Editing a minibinder against a DUF2867 protein

The site on this DUF2867 domain-containing protein from Desulfovibrionaceae posed a problem of fitting greasy surfaces together. It was mostly helical and rich in aromatic and aliphatic side chains, with few charges to steer a partner. The starting binder, 67 residues long, met it with helices 1 and 2. All structures here were computed, and every verdict on binding was a prediction rather than a measurement.

Target: MSDSISVVQSIDSLKKLMKDADYMDSKSFTGDCTLIHFLDRMLRYEPVWLRWLYIVRSVLAKLMRLEHDEVGHAKAKVNKFDFTPGGKVDFFTSLDFKADEYWVGEAEDKHLSGYVGVVAEVRPSGRTEFHLFTIVHYRNWTGPVYFNLIRPFHHLIVYFMGKHAVAN

Starting binder: DVRKLIKDFLDQLIKMMVAAGMKKEAALKIVKGYTRPLSKEAGFSEEETEELLEEGEEMVDEEYANQ

Folding the sequences together gives this model.
């Protein structure tokens, strides 16, 4: 865990994002795939239980009197993602990409700026350790309120995304 | 570890359902509906799954008893 964050921090562009972060985590997964295959599988993860989160989104929006909820928002079904800087990756905008090393994308709403990405650390064994990280910058006082409400959902989703990405 | 993540997920979900005024019976169905697929995806045994289902029911009972 601490080693995982250190690996992410060793990359200069990511270190800059982490410097003023209000929240950050990193979960690692060992796999035999390329960074691109890990990213593709992670971003296409769409289990049945995740589709039931529409109820959670609706309840959250009602309880918090959030201005808008994105009911029925599903993961992208595009054939290719554009990981180059400025490219669209689902609802993320790609910020930085270095082939076989790392990627980071940004998604922004009224409450926070979220940065999600992956660092591929090739081990001496020939296996790759993928560090799936999340960095959050709060935009206002509603940021911490919103993120703390979704935090348990976030942790579970990220866990299964990474597990799914390396399962093959 | 993943068991804790699932329980934290269920706990938050139950709190939101109570706050939204959902009936206890509906909340129980939803909790069971999440628990089985999550337990299966986590690779839990049938025994571990039944334990998690029982814990989920207890969590619903506790949260609704505070009304």
């Amino acid at each position: 865990m601490s080693d995982s964050i250190s690996v992410v921090q060793s990359i200069d562009s990511l270190k800059k994002l982490m410097k003023d972060a209000d929240y950050m985590d990193s979960k690692s997964f060992t796999g035999d795939c390329t960074l691109i295959h890990f990213l593709d599988r992670m971003l296409r993860y769409e289990p049945v239980w995740l589709r039931w989160l529409y109820i959670v989104r609706s309840v959250l929006a009602k309880l918090m009197r959030l201005e808008h909820d994105e009911v029925g928002h599903a993961k992208a079904k595009v054939n290719k993602f554009d990981f180059t800087p400025g490219g669209k990756v689902d609802f993320f905008t790609s910020l930085d990409f270095k082939a076989d090393e790392y990627w980071v994308g940004e998604a922004e709403d009224k409450h926070l700026s979220g940065y999600v990405g992956v660092v591929a650390e090739v081990r001496p064994s020939g296996r790759t350790e993928f560090h799936l990280f999340t960095i959050v910058h709060y935009r206002n006082w509603t940021g911490p309120v919103y993120f703390n409400l979704i935090r348990p959902f976030h942790h579970l989703i990220v866990y299964f995304m990474g597990k799914h990405a390396v399962a093959n | 570890d993943v068991r804790k993540l699932i329980k934290d997920f269920l706990d938050q979900l139950i709190k939101m359902m109570v706050a939204a005024g959902m009936k206890k019976e509906a909340a129980l169905k939803i909790v069971k509906g999440y628990t089985r697929p999550l337990s299966k995806e986590a690779g839990f045994s049938e025994e571990e799954t039944e334990e998690l289902l029982e814990e989920g029911e207890e969590m619903v009972d506790e949260e609704y008893a505070n009304q």

Each mutant was made from the working design, the best up to that point, and compared with it. All edits were in the binder.

1. With I6V + F9Y, predicted binding came out far weaker, and the mutant could not be placed reliably. In helix 1, Phe9 had nestled among target Trp49, Leu53, Phe153 and Leu156, while Ile6 only grazed Leu156. Burying a hydroxyl there may have been costly, but the edits were not tested separately. Both were dropped.

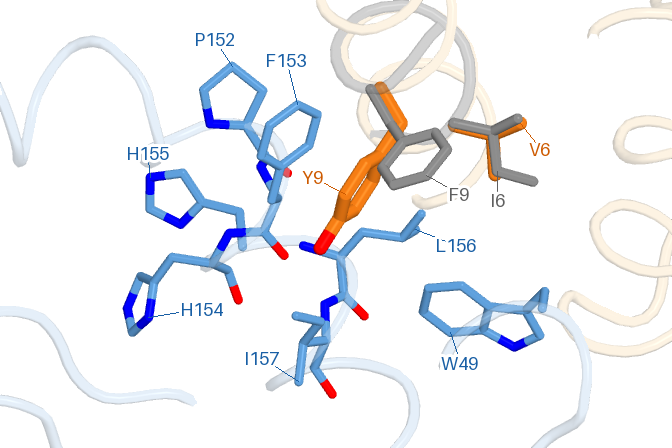
I6V + F9Y laid onto the earlier pose near target Trp49, Phe153 and Leu156, with old side chains gray, new ones orange and target residues blue. These views use one predicted model apiece and draw its polar contacts as dashes; the text follows the consensus of the predictions, so the two can differ.

2. L5M left the binder about equally potent in predicted binding. In helix 1, Leu5 had rested against target Tyr159. The longer, flexible Met also reached His155, and binder Ile6 settled against target Leu156. These additions brought no clear benefit, so the starting design stayed.

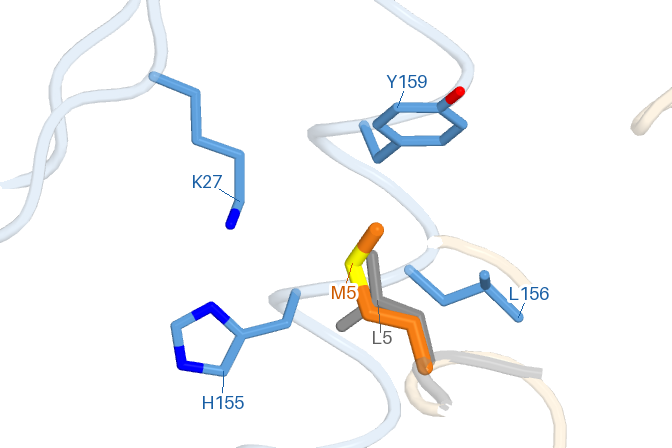
L5M beside target His155, Leu156 and Tyr159.

3. My guess from the prediction was that L5M + P37L strengthened binding. Pro37 in helix 2 had made no lasting contact, whereas Leu lay against target Val48, Trp49 and Trp52. Met5 behaved as before, and among smaller shifts binder Ala20 met target Met64. Since L5M alone was neutral, the gain probably came from Leu37 covering that hydrophobic patch, and perhaps from removing a helix-straining proline. Both edits entered the working design.

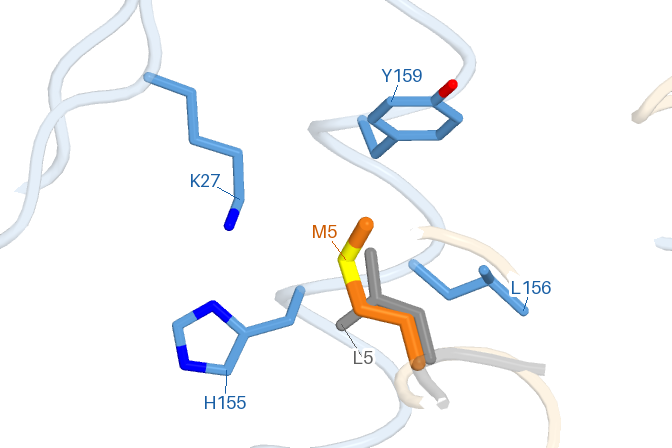
The L5M edit of this pair, with target His155, Leu156 and Tyr159.

4. Under E41D, the modelled interface became far weaker. Glu41 in helix 2 had hydrogen-bonded to target Tyr45 and leaned on Tyr45, Trp49 and Phe160. Asp stayed against Phe160 and hydrogen-bonded to Trp49, but lost Tyr45 entirely. The charge was unchanged, so the shorter reach was the likely trouble. Glu41 stayed.

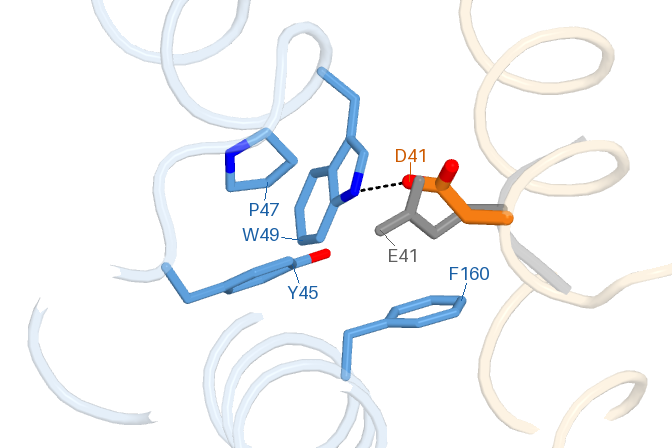
E41D among target Tyr45, Trp49 and Phe160.

5. With I30F, computed binding came out about equal. Ile30 in helix 2 had only brushed target Val56, and the larger ring made firm contact. Meanwhile, the backbone of binder Glu41 lost its hydrogen bond to target Lys163. The exchange brought no net gain and was not kept.

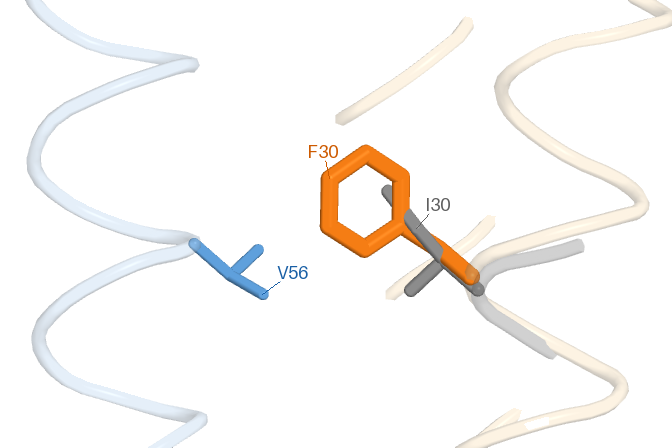
I30F next to target Val56.

6. M17L left predicted potency about where it was. Met17 in helix 1 had touched target Leu60, which the shorter, branched Leu no longer did consistently. That contact apparently contributed little. The working design kept Met17.

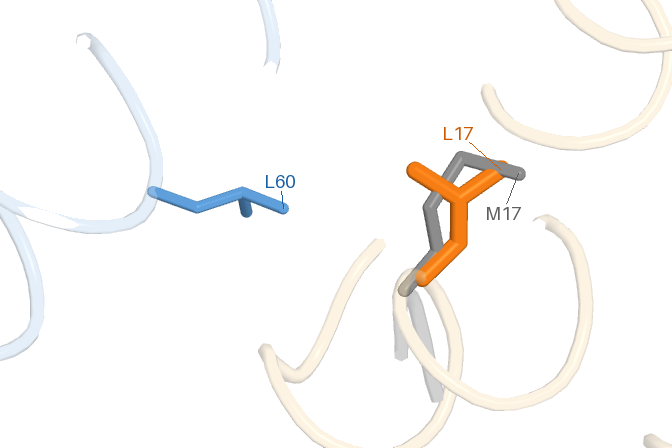
M17L next to target Leu60.

7. The prediction suggested that D8F greatly weakened binding, and it gave no trustworthy arrangement of the complex. Asp8 in helix 1 had only skimmed target Pro152, too slight a contact to explain the loss. The edit was discarded.

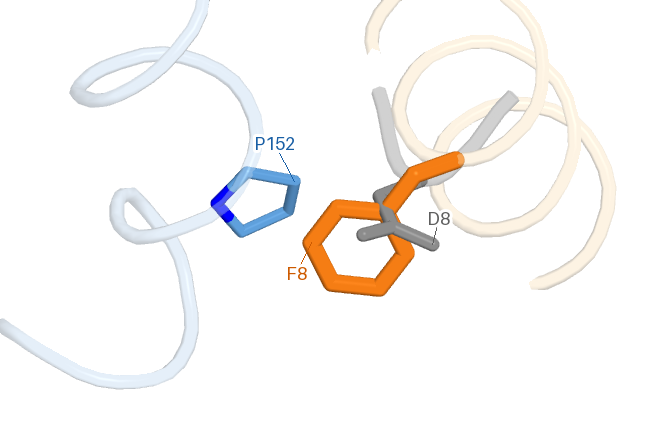
D8F near target Pro152.

8. Under L38F, the computed interface became much weaker. Leu38 in helix 2 had sat against target Trp49 and Leu156, while Phe traded Trp49 for Phe160. In helix 1, binder Phe9, Met17 and Ala20 lost touch with target Trp49, Leu60 and Met64, respectively. The ring may have fitted poorly enough to shift the whole binder. Leu38 stayed.

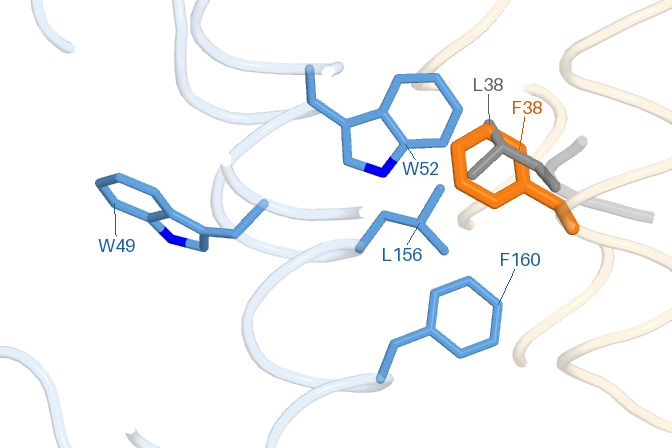
L38F among target Trp49, Leu156 and Phe160.

9. With M5R + Q12F, predicted binding came out much weaker. Arg5 kept the contacts with target His155 and Tyr159 and hydrogen-bonded to the His155 backbone, but brought a positive charge close to target Lys27. In helix 1, Gln12 had hydrogen-bonded to the backbone of target Leu149 and touched Leu149, Pro152 and Phe153. Phe lost both the bond and Phe153. Either edit could have done the damage, and neither was kept.

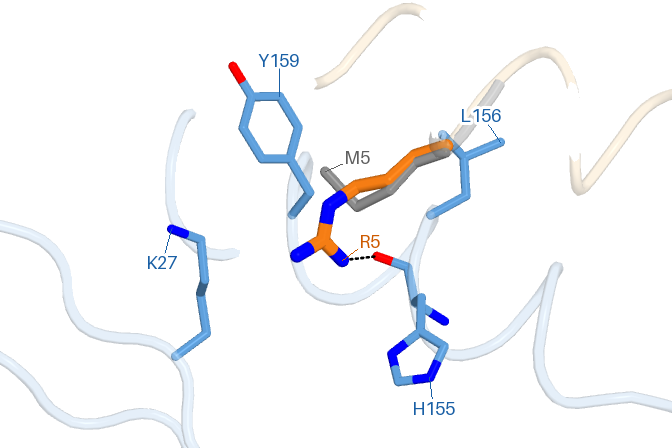
The M5R edit of this pair, with target Lys27, His155 and Tyr159.

10. F9I made the binder far less potent in the prediction, with no dependable binding position. Ile was still hydrophobic, but probably too small and differently shaped to fill the space among target Trp49, Leu53, Phe153 and Leu156. Together with mutant 1, this suggested a need for a plain aromatic ring. Phe9 stayed.

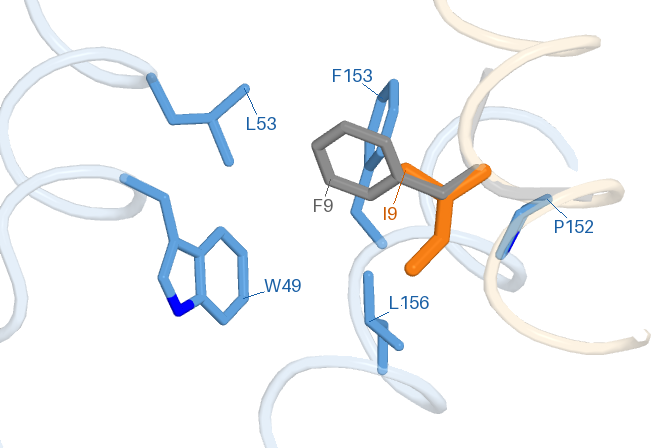
F9I laid onto the earlier pose among target Trp49, Leu53, Phe153 and Leu156.

11. My reading of the prediction was that E41A sharply weakened binding. Ala retained only the contact with target Phe160, giving up Tyr45, Trp49 and the backbone bond to Lys163. Both Ala and Asp had lost Tyr45, which pointed to the value of a side chain long enough to reach and hydrogen-bond to it. The edit was dropped.

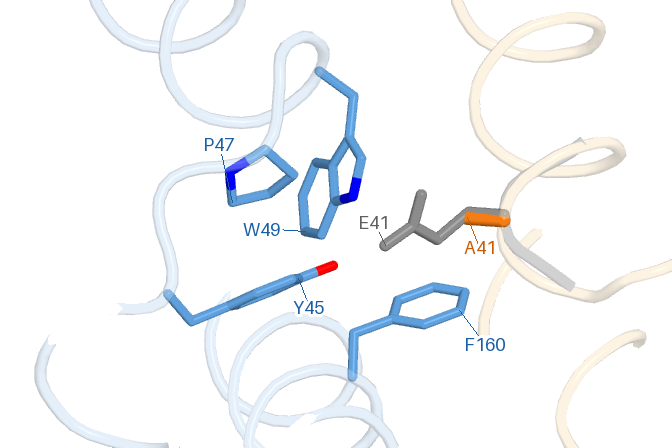
E41A with target Tyr45, Trp49 and Phe160.

12. Under L38M, the predicted interface became far weaker. Met touched target Trp49 and Leu156 just as Leu had. Binder Glu41 slipped off target Trp49, and binder Tyr34 gained a hydrogen bond to the backbone of target Trp52. These small shifts did not explain so large a drop, although the results with Phe and Met both suggested that the branched shape of Leu mattered. Leu38 stayed.

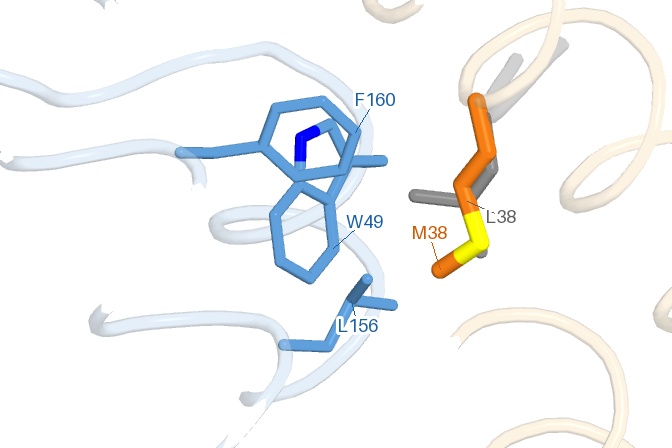
L38M with target Trp49, Leu156 and Phe160.

13. With M5F, computed binding came out far weaker, and the binder's placement became uncertain. Met5 had lain along target His155 and Tyr159. A rigid ring may have been too bulky for a spot that accepted both Leu and Met. The edit was discarded.

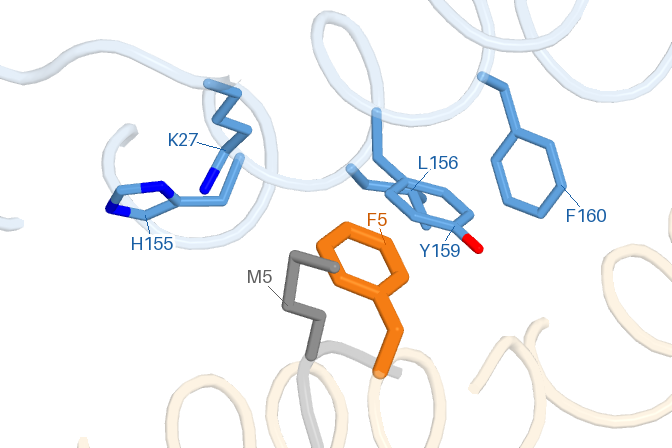
M5F near target His155, Tyr159 and Phe160.

14. Q12Y rendered the binder much less potent in modelled binding. Like Phe in mutant 9, Tyr kept target Leu149 and Pro152 but lost Phe153 and the hydrogen bond to the Leu149 backbone. Binder Ile6, Phe9 and Met16 also lost contacts. An aromatic ring here was thus harmful without any edit at position 5, probably because it removed a polar anchor and displaced helix 1. Gln12 stayed.

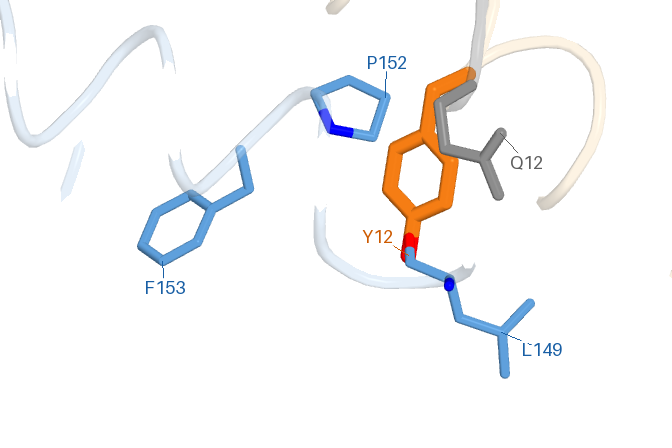
Q12Y beside target Leu149, Pro152 and Phe153.

15. Judging by the prediction, A42H greatly weakened binding, and no credible complex emerged. Ala42 in helix 2 had set its methyl group against target Phe160. That close approach probably left no room for a larger, polar ring. The edit was dropped.

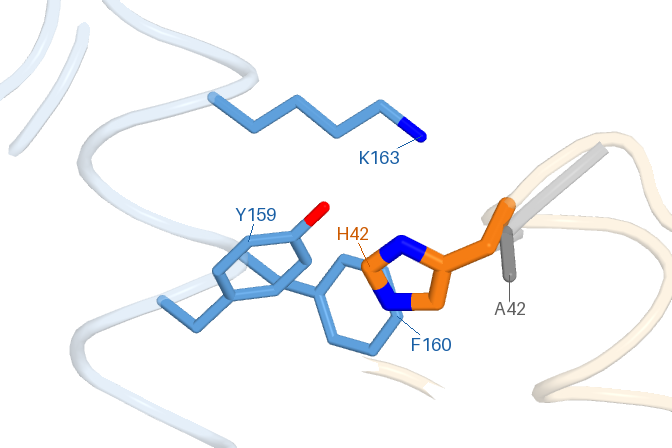
A42H laid onto the earlier pose near target Tyr159, Phe160 and Lys163.

16. Under Y34F, the predicted interface became stronger. Tyr34 in helix 2 had touched target Trp49, Trp52 and Leu53, and hydrogen-bonded to the backbone of Trp49 and Leu53. Phe gave up those bonds and lay against Trp52, Leu53 and Val56. Binder Glu41 also lost its backbone bond to target Lys163. The hydroxyl's bonds may not have repaid the cost of removing it from water in such greasy surroundings. Y34F joined the working design.

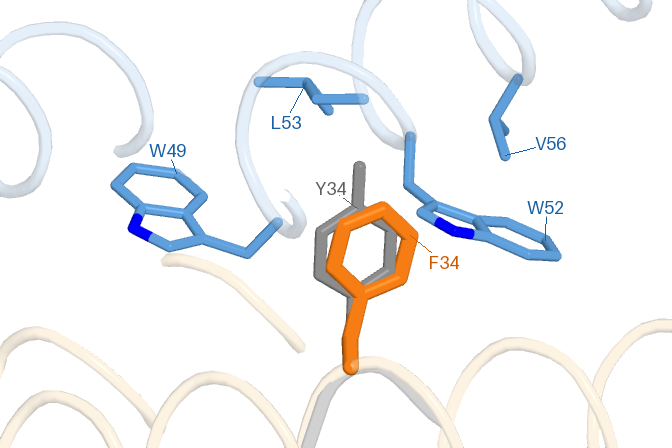
Y34F among target Trp49, Trp52, Leu53 and Val56.

17. With M5E, predicted binding came out weaker. Glu formed a salt bridge with target Lys27 but gave up His155 and Tyr159. The charge pair, probably exposed to water, seemed worth less than the lost nonpolar contact. Met5 stayed.

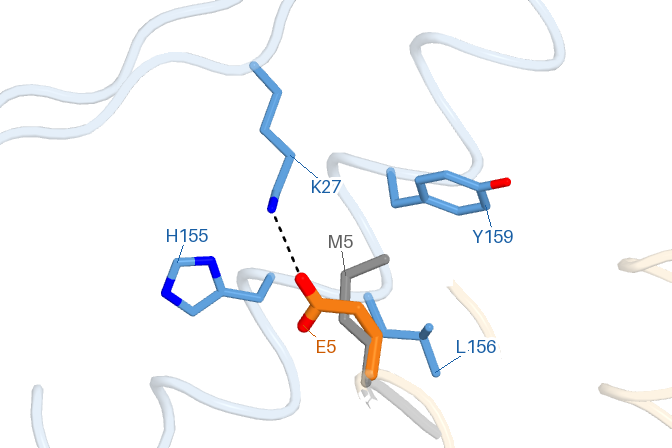
M5E with target Lys27, His155 and Tyr159.

The best design overall was mutant 16, carrying L5M + Y34F + P37L. It was predicted to bind far better than the start, and its interface was modelled with confidence.

Final binder: DVRKMIKDFLDQLIKMMVAAGMKKEAALKIVKGFTRLLSKEAGFSEEETEELLEEGEEMVDEEYANQ

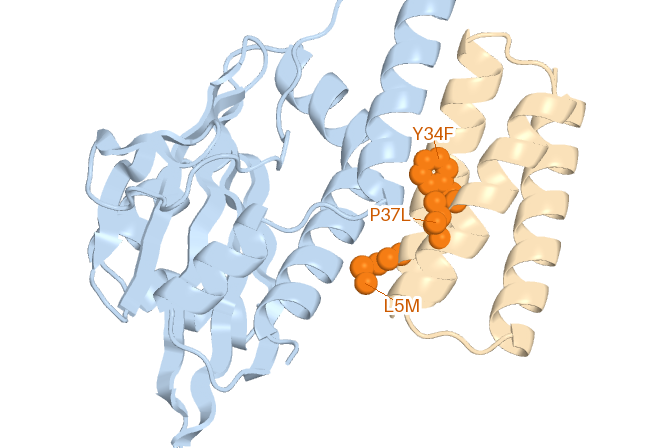
The final complex, with the target pale blue, the binder pale orange and the side chains that differ from the start as orange spheres.

The predictions favored a closely fitted hydrophobic core. Binder Phe9 filled the space among target Trp49, Leu53, Phe153 and Leu156, and binder Leu38 sat against Trp49 and Leu156. Binder Phe34 and Leu37 extended the cover over target Val48, Trp52 and Val56. Position 5 suited Leu or Met against target Tyr159, and position 42 suited a small Ala against target Phe160. Positions 17 and 30 tolerated the hydrophobic swaps tried.

The favored polar anchors were binder Gln12, bonded to the backbone of target Leu149, and binder Glu41, long enough to reach target Tyr45. The predictions argued against shortening Glu41, replacing Phe9 or Leu38 even with similar residues, or putting rings at positions 5, 8, 12 and 42. They also disfavored giving up snug nonpolar contact for a hydrogen bond at position 34 or a salt bridge at position 5.